An arginine in a surface loop marked the site on this target, an acylphosphatase from sordariomyceta (the sequence may represent a single domain). Around it lay a strand bearing a valine, a glycine-rich loop and two acidic residues on a helix. The binder was a nanobody. All structures and outcomes here were computed rather than measured, and real binding may differ.

Target sequence: MAKRVYFLAHGGQVQGVGFRYFTQKRASEYGLTGWCRNTDNNKVEGEAQGDEDALKKLLKDIDEGPRSARVVKLDQEERDLVQDENDFAVRR

Starting nanobody: QLQLVESGGGLVQAGGSMRLSCAASGSISDSIIGWHRQAPGKQRELVAAITPSDTYYDDSVKGRFTISRDNTKNTVYLQMNSLKVEDTAVYYCARRRGALSPKWYWGQGTQVTVSS

Numbering runs sequentially along each chain, without an antibody scheme. At the start, binder residues I32, A49, T51 and Y56 covered a patch formed by the target's H10, G12, V72 and the loop arginine, R70. Binder S53 hydrogen-bonded to target Q13, while CDR3 met the acidic pair, D63 and E64. Each variant was made from the best design so far, called the parent, and compared with it.

## Variant 1: A99W

A99W was predicted to be detrimental to binding relative to the parent. The CDR3 alanine had shared a backbone hydrogen bond with target E64. The tryptophan variant could not be placed confidently, perhaps because so large a ring interfered with that close approach.

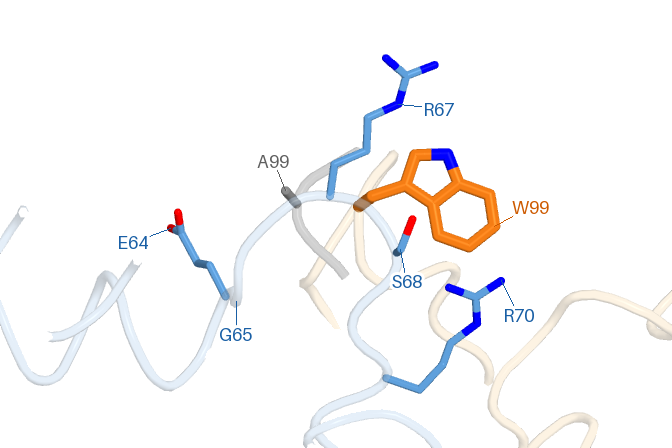
A99W, with the old side chain in gray, the new one in orange, and target residues including E64, R67 and R70 in blue. The close-ups each come from a single predicted structure, whose polar contacts are dashed; the text counts only contacts that most of the models share.

## Variant 2: P52R, S53V, G98R

With P52R, S53V and G98R in place, predicted binding fell sharply. Binder S53 had bonded to target Q13, whereas P52 and G98 had only grazed the target. No reliable pose emerged, and this variant alone could not apportion the blame.

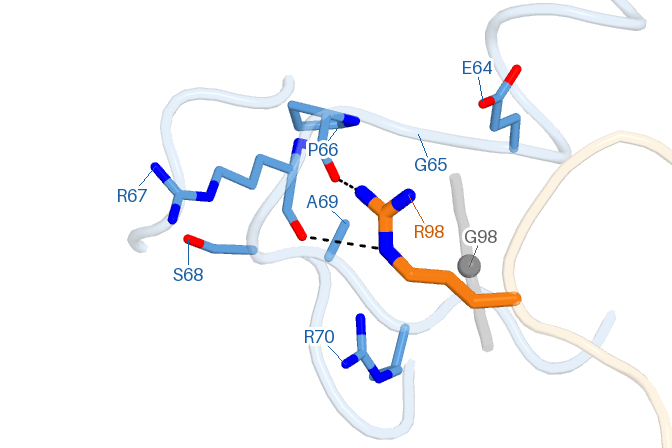
G98R beside the target stretch from E64 to R70.

## Variant 3: R96T

The R96T form was expected to grip the target far less tightly. The CDR3 arginine had held target D63 by both a salt bridge and a hydrogen bond to its backbone. Threonine, short and uncharged, probably could replace neither, and the binder's position became uncertain.

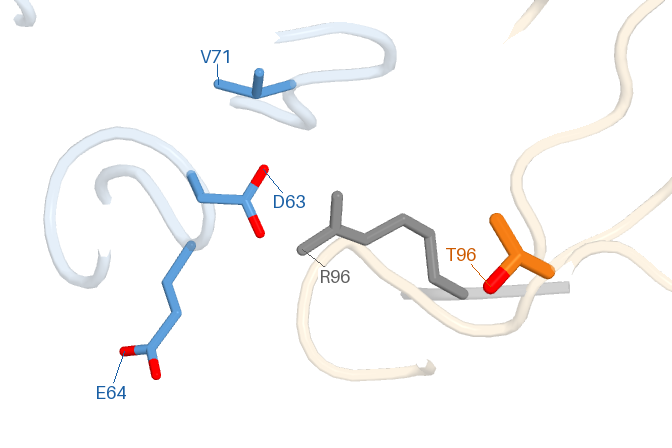
R96T with target D63, E64 and V71.

## Variant 4: S53V

S53V alone was computed to be strongly detrimental to binding. The CDR2 serine had rested against target Q13 and hydrogen-bonded to it. Valine removed the hydroxyl and added a branch near the backbone, either of which might explain the lack of a dependable pose.

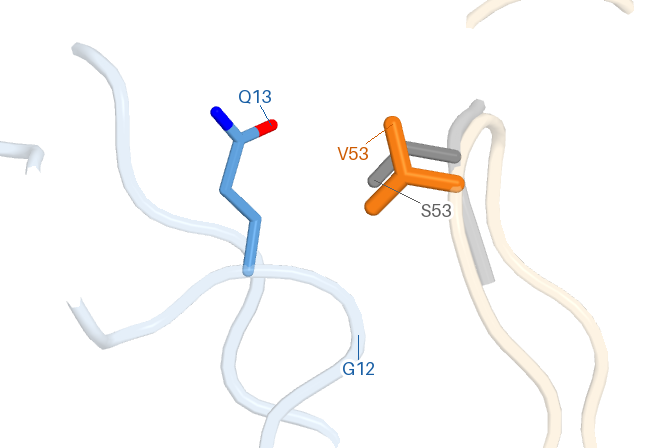
S53V with target G12 and Q13.

## Variant 5: S53L

With S53L in place, modelled binding again dropped steeply, leaving no trustworthy pose. Leucine branches farther from the backbone than valine, so the shared difficulty was plausibly greasy bulk beside the target's polar Q13.

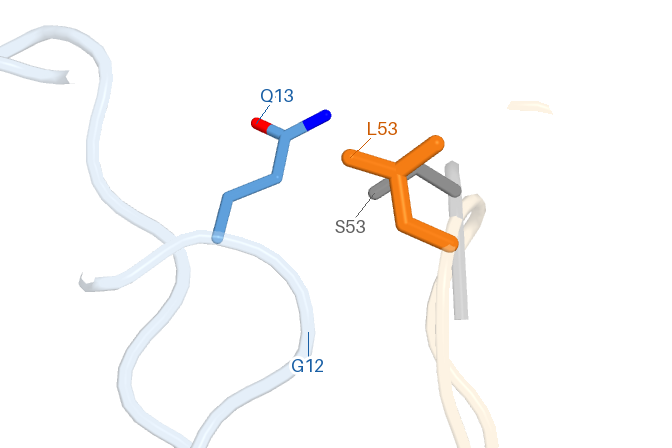
S53L beside G12 and Q13 of the target.

## Variant 6: R96N

The R96N form was predicted to hold the target much more weakly, and its placement was unresolved. Asparagine can donate hydrogen bonds but lacks arginine's reach and charge. Together with the threonine result, this suggested that target D63 called for a long, positive partner.

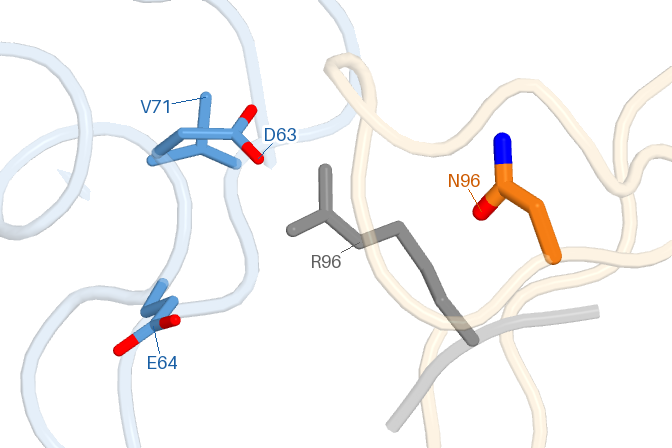
R96N with target D63, E64 and V71.

## Variant 7: T51R, Y56F, R97M

Together, T51R, Y56F and R97M were expected to harm binding severely. In the parent, T51 had lain against target G12 and R70, Y56 had covered target H10 and V72, and R97 had just brushed target R70. A new arginine there might have brought crowding and repulsion, but no credible pose supported this, and no mutation was isolated.

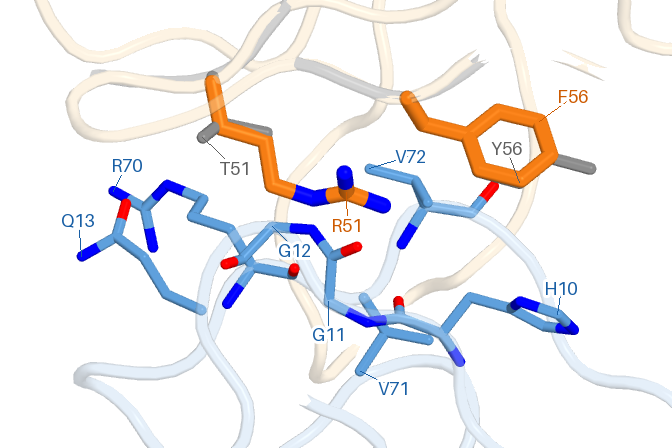
T51R and Y56F, laid onto the parent's pose, with target residues including H10, G12, R70 and V72.

## Variant 8: S53G, D54S, G98R

With S53G, D54S and G98R in place, predicted binding rose, and this variant became the parent. Where glycine had made scant contact, R98 hydrogen-bonded to the target backbone at E64, G65, P66 and R67, despite the like charge of target R70 nearby. Arginine's several donors suit the carbonyls often exposed where a helix ends.

In CDR2, S54 exchanged the aspartate's hydrogen bond to target N42 for one to the backbone of target G12, and G53 kept only a faint contact with target Q13. Contacts from binder D30 to target R70, and from binder A99 and P102 to target E64, were lost. The net gain could be credited only to the three mutations together.

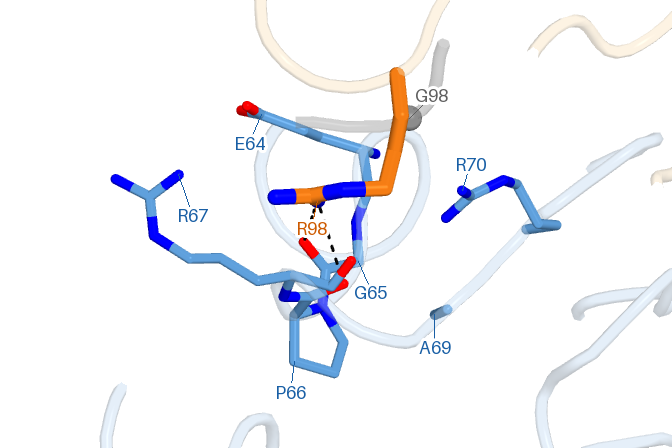
G98R with target E64, G65, P66, R67, A69 and R70.

## Variant 9: R96K

The R96K form was modelled as gripping the target more tightly and was carried forward. Lysine kept the salt bridge and backbone hydrogen bond to target D63 and added a bond to the backbone of target V71. Binder K103 also came against D63 in a salt bridge of its own. The compact head of lysine may have left room for this second partner.

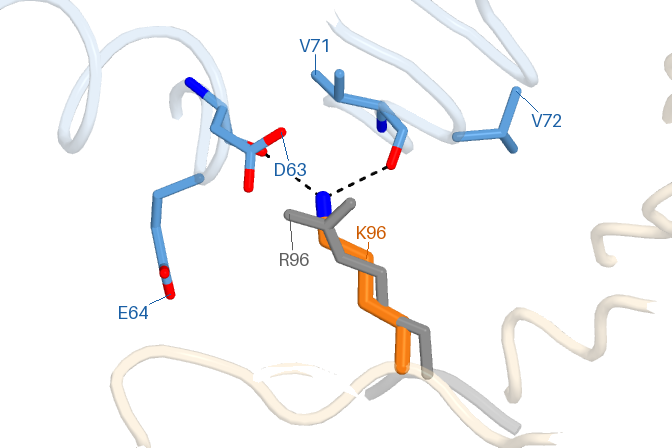
R96K with target D63, E64, V71 and V72.

## Variant 10: S54D, K96R, K103E

The combination of S54D, K96R and K103E was predicted to weaken binding. Binder D54 bonded to target N42 again instead of G12, and binder R96 kept the salt bridge to target D63 but not the bond to its backbone. E103 lost the lysine's pairing with D63, as might be expected of one acid near another. Any of these changes could have contributed.

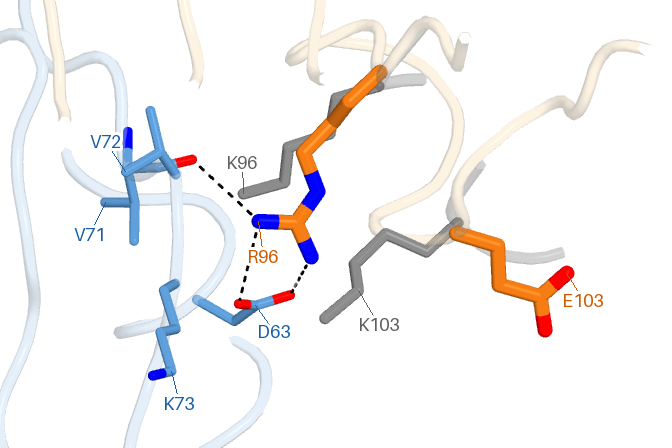
K96R and K103E with target D63, V71, V72 and K73.

## Variant 11: P52R, R98E, K103A

With P52R, R98E and K103A in place, computed binding fell a long way. In this parent, R98 had bonded to the target backbone and formed a salt bridge with target E64, which glutamate scarcely touched. A103 gave up the bridge to target D63. R52 put a positive charge near target R70, which also lost a salt bridge to binder D30. Poorer charge matching was a plausible collective cause.

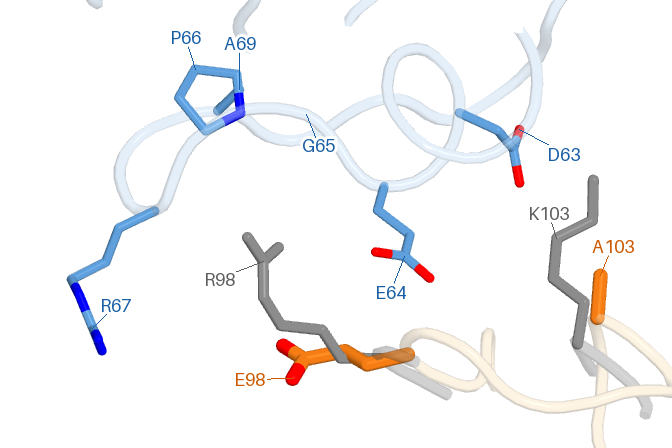
R98E and K103A with target residues including D63, E64 and R67.

## Variant 12: L100S

The L100S form was expected to grip about as tightly as the parent, which was retained. Neither leucine nor serine made lasting contact with the target, consistent with a CDR3 position outside the interface.

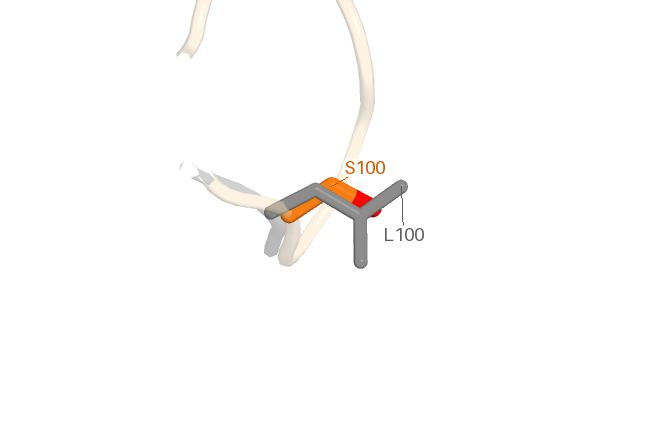
L100S, with no target residue near enough to be drawn.

## Variant 13: W104Y

W104Y was predicted to benefit binding and gave the next parent. Both rings only skimmed target V72, and binder K103 ceased to pack against target D63 while keeping its salt bridge. The contacts did not explain the gain.

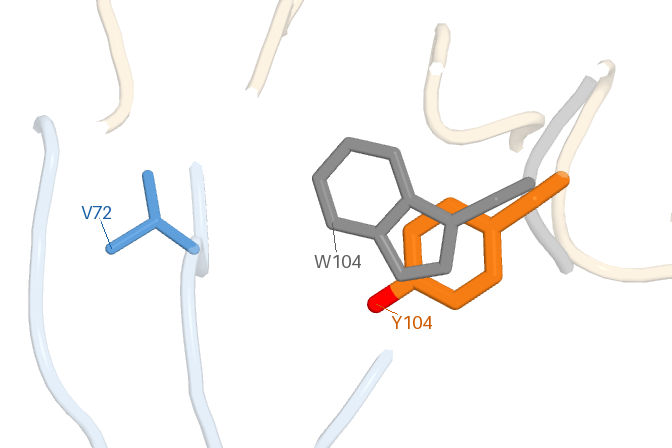
W104Y with target V72.

## Variant 14: T51D

With T51D in place, modelled binding fell markedly. Threonine had nestled against target G12 and R70 and hydrogen-bonded to target Q13. Aspartate kept the packing and gained a salt bridge to R70, but lost the Q13 bond. Binder A49 and S54 also stopped packing against target V72 and G12, respectively. The new ion pair apparently could not repay the poorer fit or the cost of stripping water from a carboxylate.

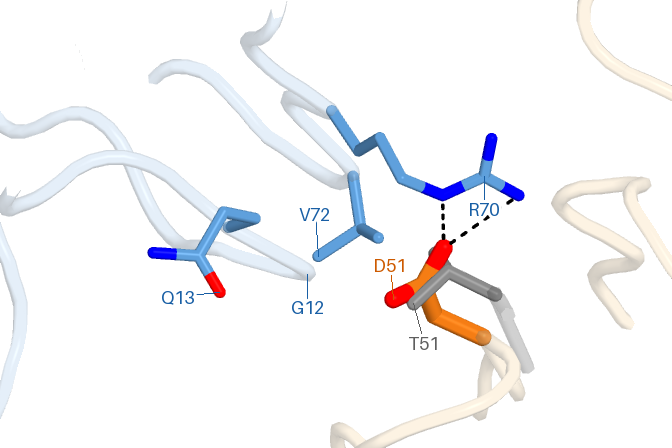
T51D with target G12, Q13, R70 and V72.

## Variant 15: R98N

The R98N form was computed to grip far less tightly. Arginine had bonded to the backbone of target E64, G65 and P66 and paired with the charge of E64, whereas asparagine merely brushed target R70. Binder R97 picked up a bond to the E64 backbone, but binder K103 lost its bridge to target D63 and CDR2 packing loosened. This single mutation pointed to the value of arginine's length and charge.

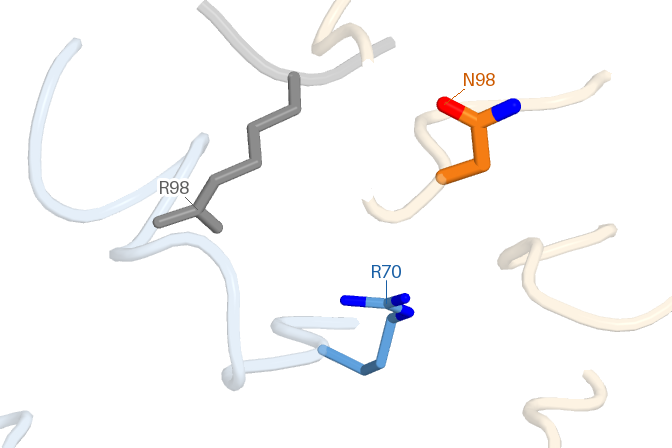
R98N, with the parent laid onto the new pose, beside target R70.

## Variant 16: Y104K

Y104K was expected to be detrimental to binding. Lysine lost the ring's light touch on target V72. Elsewhere, binder T51 stopped packing against target G12, and binder R98 lost its salt bridge to target E64 and its bond to target G65. An aromatic ring here may have helped indirectly, by supporting CDR3.

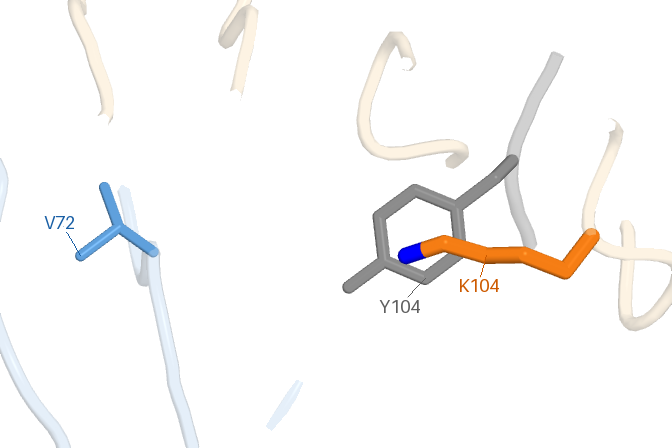
Y104K with target V72.

## Variant 17: A49W, D58A, A99N

With A49W, D58A and A99N in place, predicted binding dropped heavily, and no convincing pose remained. A49 had sat against target V72, D58 had grazed target K73, and the A99 backbone had bonded to target E64 in this parent. Tryptophan may have overfilled the space beside V72, although it was never tested alone.

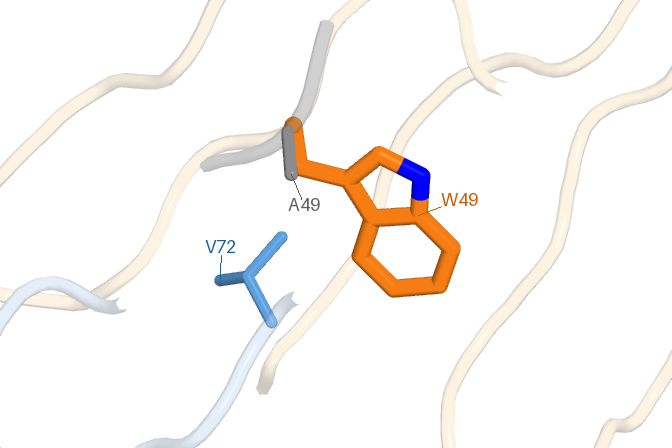
A49W with target V72.

## Variant 18: I32E

The I32E form was modelled as holding the target much less tightly. The CDR1 isoleucine had packed against target R70 and V72. Glutamate could in principle have paired with R70, but the variant could not be positioned reliably, suggesting that nonpolar packing mattered more.

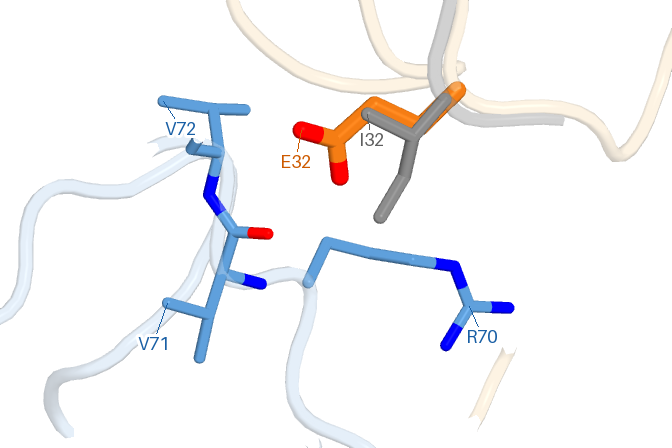
I32E, laid onto the parent's pose, with target R70, V71 and V72.

## What the predictions favored

The best design was variant 13, carrying S53G, D54S, R96K, G98R and W104Y. Its predicted binding was far better than that of the starting nanobody, and its interface was modelled with moderate confidence.

Final nanobody: QLQLVESGGGLVQAGGSMRLSCAASGSISDSIIGWHRQAPGKQRELVAAITPGSTYYDDSVKGRFTISRDNTKNTVYLQMNSLKVEDTAVYYCARKRRALSPKYYWGQGTQVTVSS

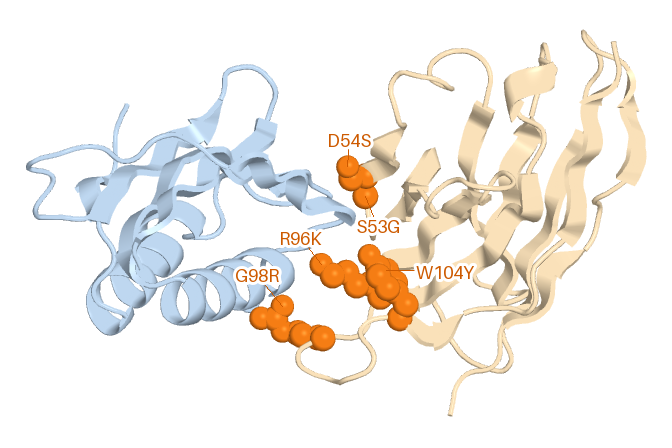
The final complex, with the target in pale blue, the binder in pale orange and side chains that differ from the start as orange spheres.

The predictions favored long, positive side chains facing the target's acidic helix. Binder K96 and K103 paired with target D63, while binder R98 engaged target E64 and the backbone beyond it. Lysine outdid arginine at 96, and short, neutral replacements for the basic residue at 96 or 98 were very costly.

Around target G12, R70 and V72, they favored closely fitting, uncharged binder residues: nonpolar I32, small A49, aromatic Y56, and T51 and S54 for hydrogen bonds to the glycine-rich loop. Position 53 was best kept small, and tyrosine was the best residue tried at 104. The changes to avoid were hydrophobic bulk at 53, tryptophan at 99, and acids at 32 or 51, however inviting the charge of target R70 appeared.